Designing a minibinder against a Bacteroidales linear amide C-N hydrolase

Target sequence: MSVGDLQLVPWILGNFKTIDEMKTAIAKIHIVTIDSRASTAHWRIIDSSGRQVVLEITDGKPAFHENTLGVLTNAPGFEWHMTNLNNYINLFPGTVKSKYLGETELNSTGAGSGLLGLPGDFTPPSRFIRAAYFQTTAPRQATAEKTITQCFHILNNFDVPIGTESEHNVTPPDIPSATQWTAATDISGRKIYYRTMYNSDIRCIDLNKIDFVRTKYHSAPLDKQKEQHFVTVDIR

Starting binder: MGFKLSSPFYNDDGDIEGHNYILIDTKKREVRQYTIVKKDDSDFDLSDFDLYVPLQTLKLKLDKNGKLEPIKVIDTVIN

Predicted starting complex, target first:
Amino acid sequence: MSVGDLQLVPWILGNFKTIDEMKTAIAKIHIVTIDSRASTAHWRIIDSSGRQVVLEITDGKPAFHENTLGVLTNAPGFEWHMTNLNNYINLFPGTVKSKYLGETELNSTGAGSGLLGLPGDFTPPSRFIRAAYFQTTAPRQATAEKTITQCFHILNNFDVPIGTESEHNVTPPDIPSATQWTAATDISGRKIYYRTMYNSDIRCIDLNKIDFVRTKYHSAPLDKQKEQHFVTVDIR
Amino acid sequence: MGFKLSSPFYNDDGDIEGHNYILIDTKKREVRQYTIVKKDDSDFDLSDFDLYVPLQTLKLKLDKNGKLEPIKVIDTVIN
């Protein structure tokens, strides 16, 4: 039995409640490349129990990885990223103690010296390392709104500033590359939060306010105006 | 039945390259996020989205009392 790669998500959503049911069923099928973009895709799947796995397809063969870090970036594959993470085993959220190199005393140059070597570029490997570190070390928050706020603080680390990534050897474009938009889903709260490159205000779509039975089809822009909202502070 | 929230994005030449979407499909009980390379948004209806791979799908169910319950989330990361 074969399932096309474009139909994999609808097939999972329509047929299986749990990750274990999905694993059993996918082991019995062959996944066929229909869209070349989808043939190189990674899937992160979270069921209602909160369990999370990564699904990857190599030569039509599925592989499942438990994702306790809760992080996934672009190629290379998940196991490669996990192996690469070992190169950063010495990173920690602290200050390195003073030590001697021969007779020369070395002292940290400030707080955060335990993070020296955290990769700062925007390649998928480097983004995976930063995401894994911040995801695991950020303190848990007491409320959904504070958790979302923390999610956006972490996500700020991955914003590509306007004009900082361009093709080598080309004149800068009229509209340079940038992070287009950022979203965070509050699954249990049934809310979608987002911001765009045009307006950093965090917008909220509250699914609880939608009548899923009677709603007709509507269109609207993500930004009412494609410009930054500024709030002027009232100074006497 | 649902909501289509959209925002264009542009190529290096300043032309529309595509659109970012949040789609709320109230019949299927799904919230889907997309980035689609497509210049024209005006004739794009709910069934047209079936041709594209979403970045995230939140699947819900509606209980007897009309309360939404999340079931699954699937993220797709395209290389």

All structures and binding effects here come from computation, not from measurement.

1. Problem: With the starting binder as the reference, what does K4R+D25M do? Solution: It is predicted to impair binding severely. Binder K4, in strand 1, lies against target Y217 and S219 and pairs its backbone with H218 and A220, while binder D25, in strand 2, only grazes target F212. The variant has no reliable placement, so contacts cannot explain the loss or assign it to either edit.

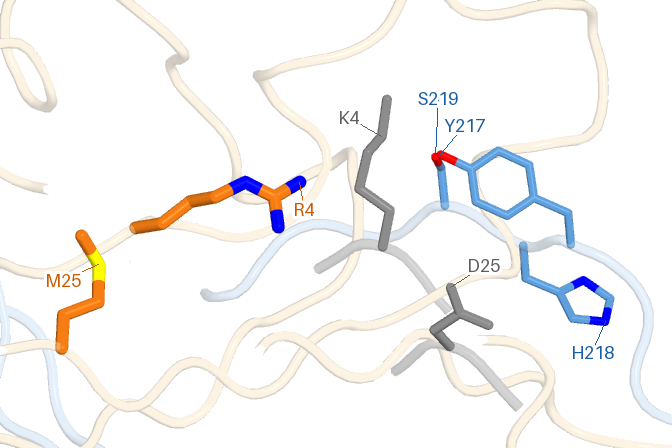
K4R+D25M laid onto the earlier pose near target Y217, H218 and S219, with old side chains gray, new ones orange and target residues blue. In every panel, a dashed line is a polar contact in that particular model; the description keeps to bonds found in a majority of the models.

2. Problem: How does F9Y+T26S compare with the reference? Solution: Predicted binding is reduced. In binder strand 1, tyrosine keeps the contact F9 makes with target Q180. At loop position 26, serine still meets target F212 but loses T215, as does binder F3. Removing threonine's methyl may loosen this corner, though the edits are not tested separately.

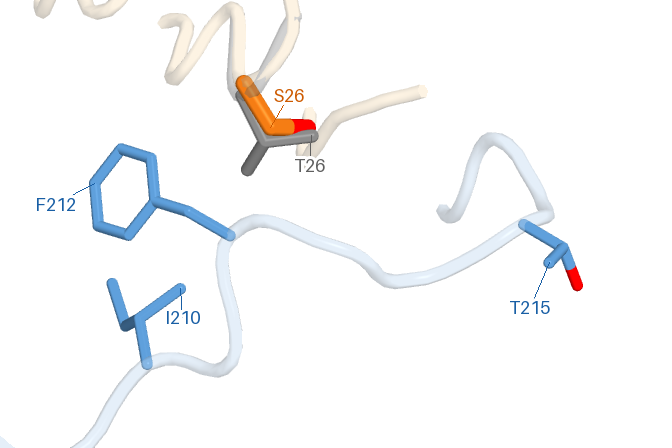
T26S beside target I210, F212 and T215.

3. Problem: What follows from the loop edit D12F? Solution: The modelled interaction gets weaker. Binder D12 rests against target P173, whereas F12 meets W181 and forms a backbone hydrogen bond with A183. The binder shifts, and its G2 and F3 lose contacts with target H218, I210 and T215. The exposed aromatic ring may favor another arrangement at the expense of strand 1.

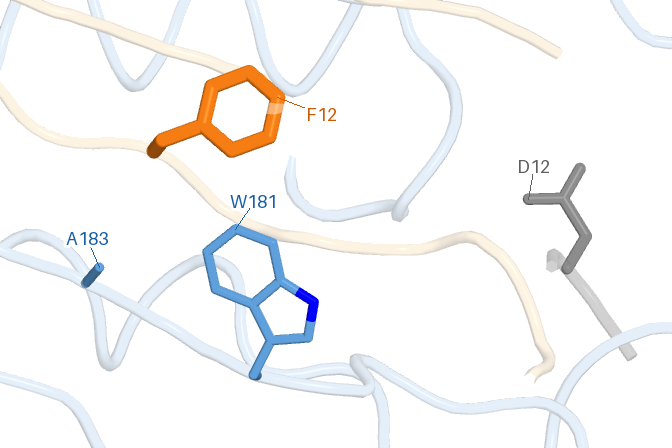
D12F near target W181 and A183, with the old binder laid onto the new pose.

4. Problem: What is the effect of G14I+V31I? Solution: Predicted binding is greatly reduced. Binder G14 is a loop residue with no lasting target contact, and V31, in strand 3, sits against target I192 and L207. No dependable pose emerges for the variant. Isoleucine could restrict the loop or crowd the hydrophobic patch, but the cause is unresolved.

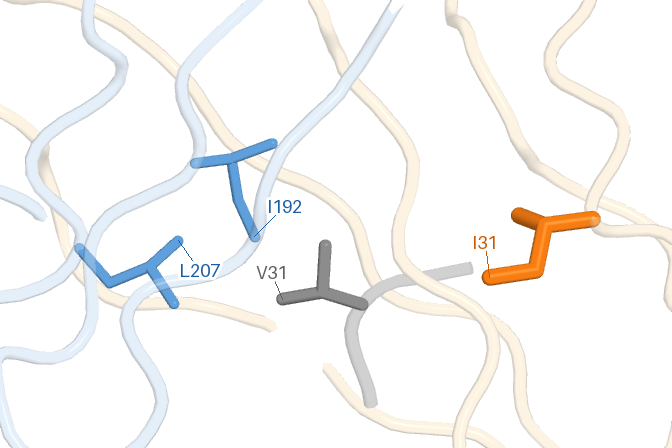
V31I laid onto the earlier pose beside target I192 and L207.

5. Problem: What happens when D13R reverses a charge in a binder loop? Solution: Predicted binding is essentially unchanged. Neither aspartate nor arginine holds a steady contact with the target, which probably explains why the charge matters little. The edit is not kept.

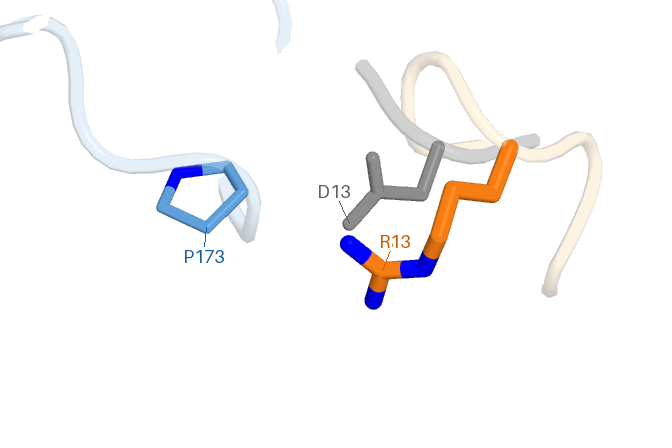
D13R near target P173, with the old binder laid onto the new pose.

6. Problem: How does Y21L, in strand 2, fare? Solution: The modelled interaction stays about as strong. Binder Y21 only brushes target W181, and leucine brushes W181 and L222, so the ring seems dispensable. Binder K4 and S7 gain hydrogen bonds while F44 loses one, with no clear net effect. The reference stays.

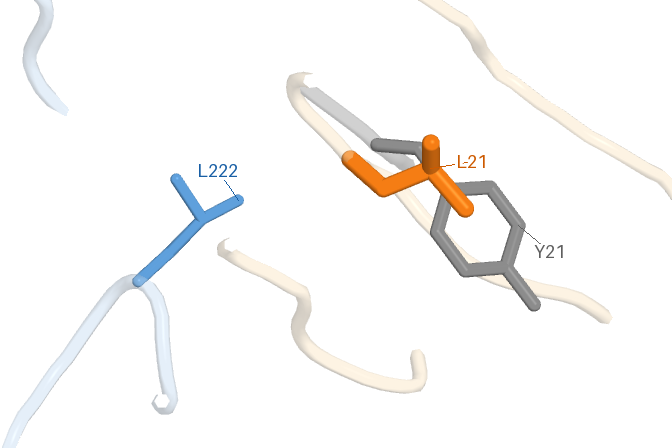
Y21L beside target L222.

7. Problem: What does N20D do in the same strand? Solution: This edit is predicted to impair binding. Binder N20 lies against target W181 and hydrogen-bonds to it, while aspartate makes only glancing contact with W181 and L222. The hydrogen bond from binder Y10 to target K226 also disappears. A neutral amide, able to both donate and accept hydrogen bonds, appears to suit this site better than a carboxylate.

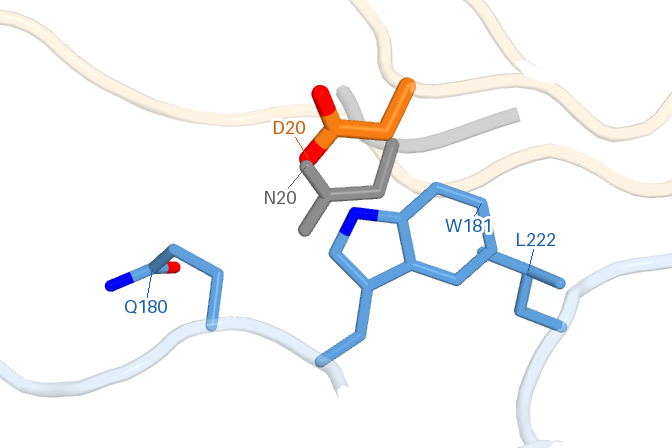
N20D among target Q180, W181 and L222.

8. Problem: What comes of M1Y+E30F? Solution: The modelled interaction gets much weaker. Binder M1 rests on target K216, but tyrosine only skims T215 and Y217. Position 30, in strand 3, hardly reaches target L13 with either side chain. Neither ring finds a snug site, and binder N20 loses its hydrogen bond to target W181 while binder I24 leaves target F212. These indirect losses may matter, but neither edit can be singled out.

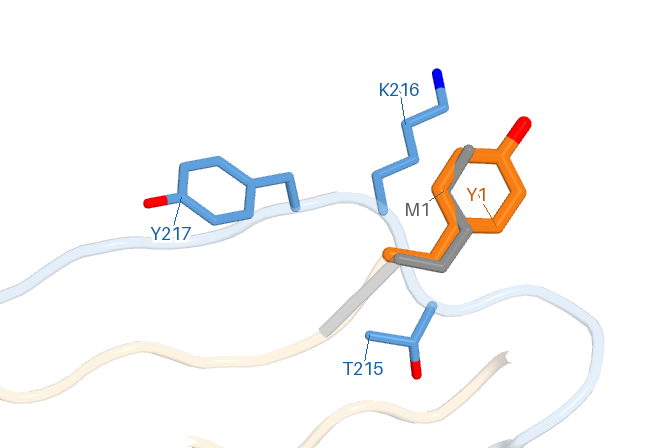
M1Y near target T215, K216 and Y217.

9. Problem: How does L68Y+I74V affect strand 5? Solution: Predicted binding is reduced. Binder Y68 keeps leucine's contacts with target R190, L207 and F212. Binder V74 still touches target V9, L13 and I45 but no longer reaches I12, and binder K72 loses its hydrogen bond to that residue's backbone. Valine may underfill the hydrophobic site, although tyrosine could also contribute.

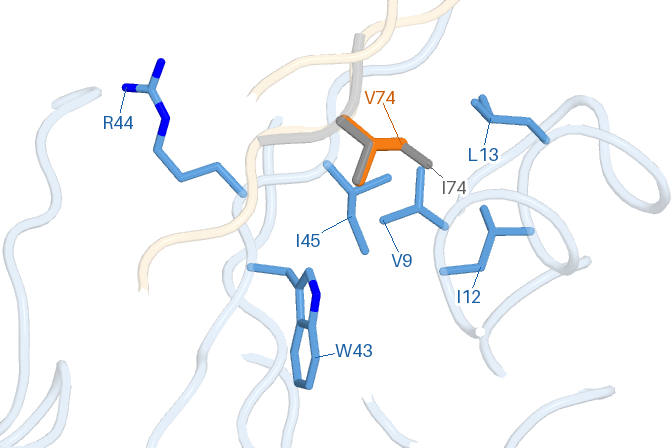
I74V among target V9, I12, L13, W43, R44 and I45.

10. Problem: What does the loop edit V53L bring? Solution: Predicted binding stays about level. Binder V53 just reaches target L6, whereas the longer leucine settles against L6 and A38. Added hydrophobic contact here evidently brings little, and the edit is dropped.

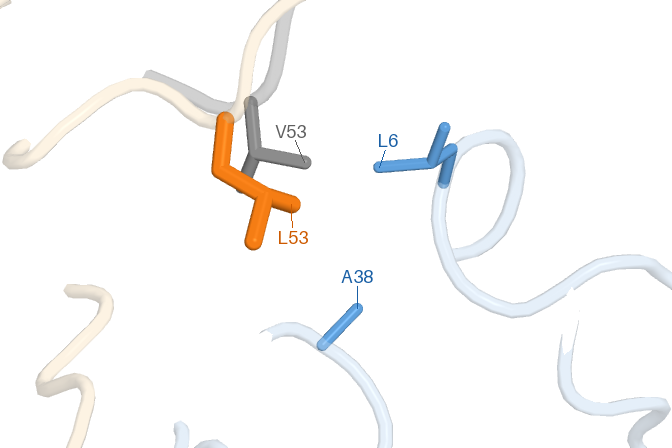
V53L beside target L6 and A38.

11. Problem: What happens with I78Y+N79H at the binder's C-terminus? Solution: The modelled interaction is about the same. Position 78 trades target R37 for A41 and retains its backbone hydrogen bond to N74. Binder H79 stays against target T40, H42 and A75 and adds A41, but lacks asparagine's hydrogen bonds to H42 and A75. Gains and losses may cancel, and the reference stands.

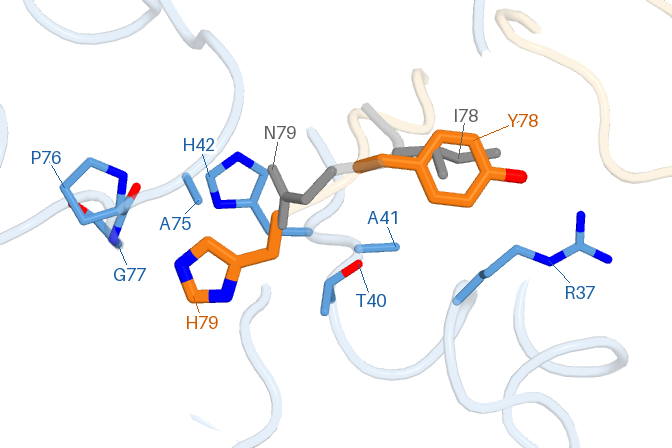
I78Y+N79H near target R37, T40, A41, H42 and A75.

12. Problem: How does K4Q+R29F compare? Solution: The pair is predicted to improve binding. Binder Q4 preserves the backbone pairing with target H218 and A220 and adds a hydrogen bond to Y217. In strand 3, where binder R29 only grazes target F212, phenylalanine makes firm contact, plausibly a good match between two aromatic rings. Binder M1 also gains a backbone hydrogen bond with target T215. Either edit or both could be responsible, and this design becomes the reference.

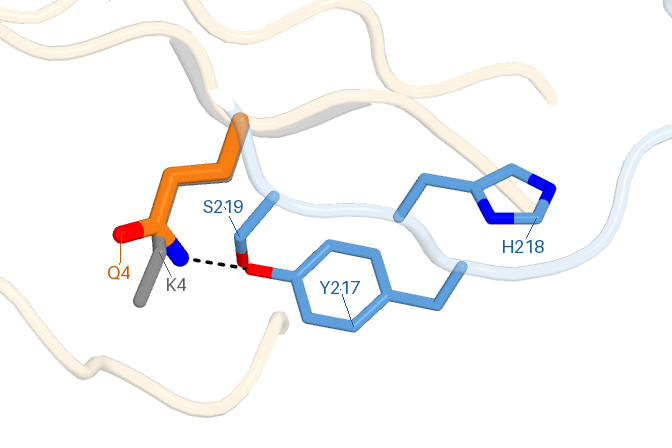
K4Q beside target Y217, H218 and S219.

13. Problem: What does K72L do in strand 5? Solution: The modelled interaction gets stronger. Binder K72 hydrogen-bonds to the backbone of target I12, L13 and F16. Leucine gives up those bonds, keeps contact with L13 and D47, and adds K17 and M22, while binder I71 also reaches target K17. Nonpolar contact probably suits this site better than a partly buried positive charge near another lysine. K72L joins K4Q+R29F in the reference.

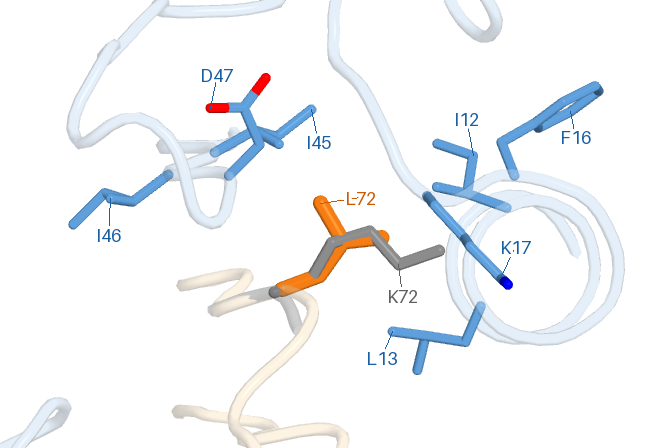
K72L among target I12, L13, F16, K17 and D47.

14. Problem: What is the result of N11L+L68I? Solution: Predicted binding is sharply reduced. Binder N11, in a loop, has no persistent target contact, but leucine meets target C151, I154 and L155 in a shifted pose. Binder M1 and G2 lose their backbone bonds to target T215, K216 and H218. Binder I68 retains leucine's partners, target R190, L207 and F212, so the visible disruption centers on strand 1.

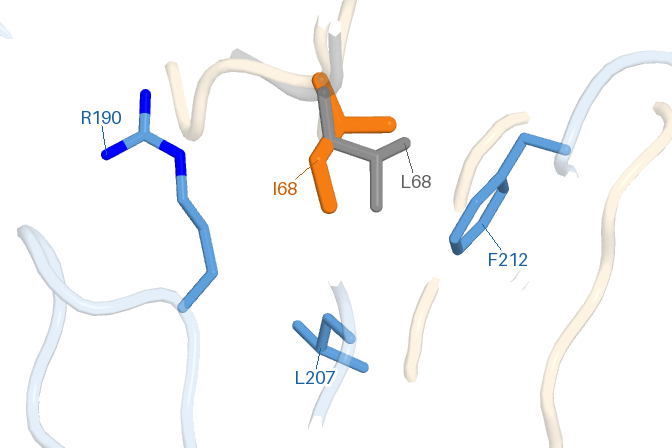
L68I beside target R190, L207 and F212.

15. Problem: How does N20H+Y21H fare in strand 2? Solution: It is predicted to impair binding. Binder N20 hydrogen-bonds to target Q180 and W181. Histidine still lies against W181 but keeps only the Q180 bond, and position 21 remains marginal. Binder M1, G2 and Q4 also lose hydrogen bonds. As with N20D, the missing W181 bond may contribute, though Y21H could share the blame.

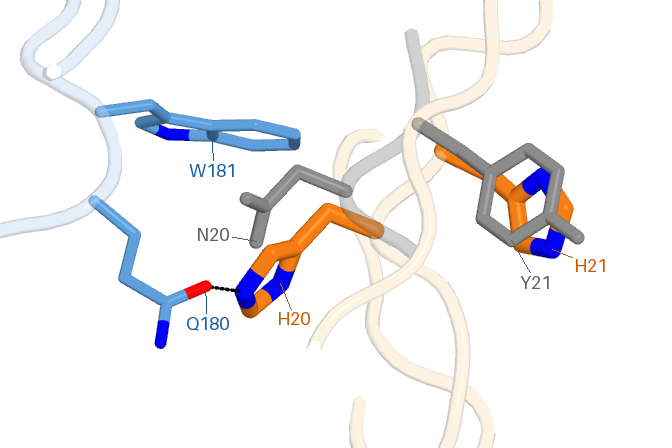
N20H+Y21H near target Q180 and W181.

16. Problem: What follows from L5K+F44M? Solution: The modelled interaction gets weaker. Binder L5, in strand 1, nestles against target I205, A220 and L222, whereas lysine only brushes A178 and T179. At binder loop position 44, the backbone bond to target Y217 gives way to a faint contact with S219. A charge is probably unwelcome in leucine's hydrophobic site, but the two effects cannot be separated.

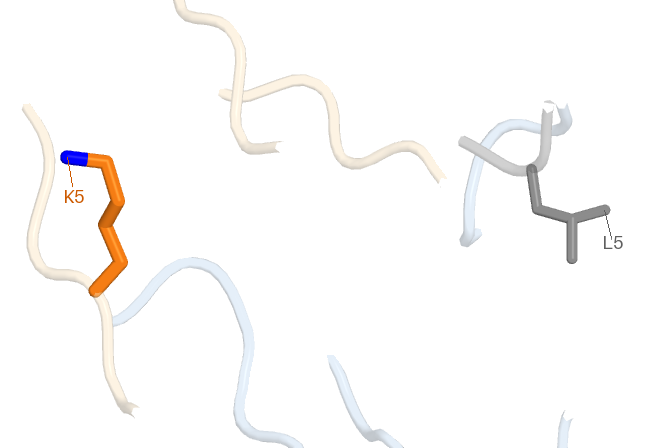
L5K with the old binder laid onto the new pose and no target residue close enough to draw.

17. Problem: What does N11L do alone? Solution: Predicted binding is reduced. Binder L11 again meets target C151, I154 and L155, the pose shifts, and the same strand 1 backbone bonds are lost. The exposed leucine seems to draw the binder toward a competing hydrophobic patch. The loss is smaller than in round 14, suggesting that L68I adds harm there, although its own contacts do not show why.

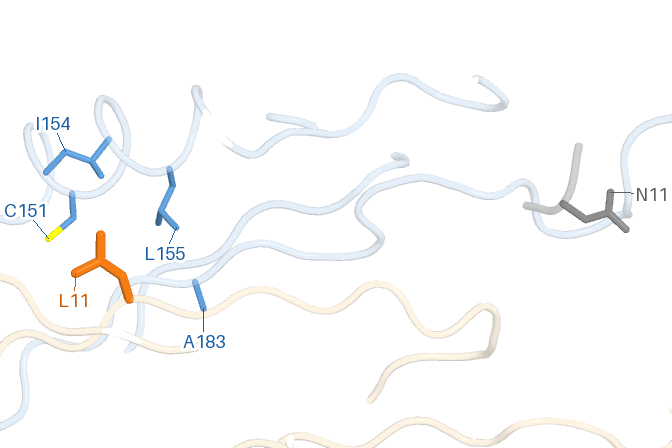
N11L near target C151, I154, L155 and A183, with the old binder laid onto the new pose.

The best design comes from round 13 and carries K4Q+R29F+K72L. Its interface is confidently modelled, and it is predicted to bind better than the starting binder.

Final binder: MGFQLSSPFYNDDGDIEGHNYILIDTKKFEVRQYTIVKKDDSDFDLSDFDLYVPLQTLKLKLDKNGKLEPILVIDTVIN

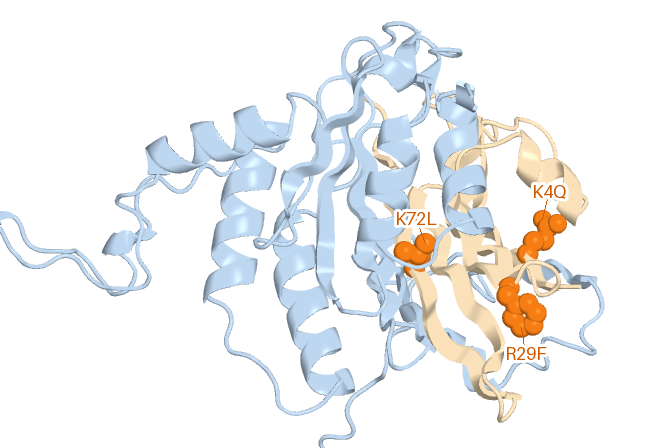
The final complex, with the target pale blue, the binder pale orange and the edited side chains as orange spheres.

The predictions favor a binder that pairs backbones with two target strands: binder residues 1 to 6 along target T215 to L222, and binder residues 71 to 77 along target H42 to S48. Between them, the favored design places hydrophobic binder L5, I22, I24, V31 and L68 over target I192, Y194, I205, L207, F212 and L222. Leucine is preferred to lysine at binder position 72, near target L13 and M22, and isoleucine is worth keeping at 74. Binder Q4 at target Y217 and binder F29 at target F212 are favored as a pair. The main polar contacts to preserve are binder N20 with target Q180 and W181, and the salt bridge from binder D75 to target R44.

The predictions argue against large hydrophobic side chains at binder loop positions 11 and 12, against aspartate at 20 and, less certainly, against a charge at 5 or replacing leucine at 68. The edits tried at 13, 53, 78 and 79, and leucine at 21, make little predicted difference.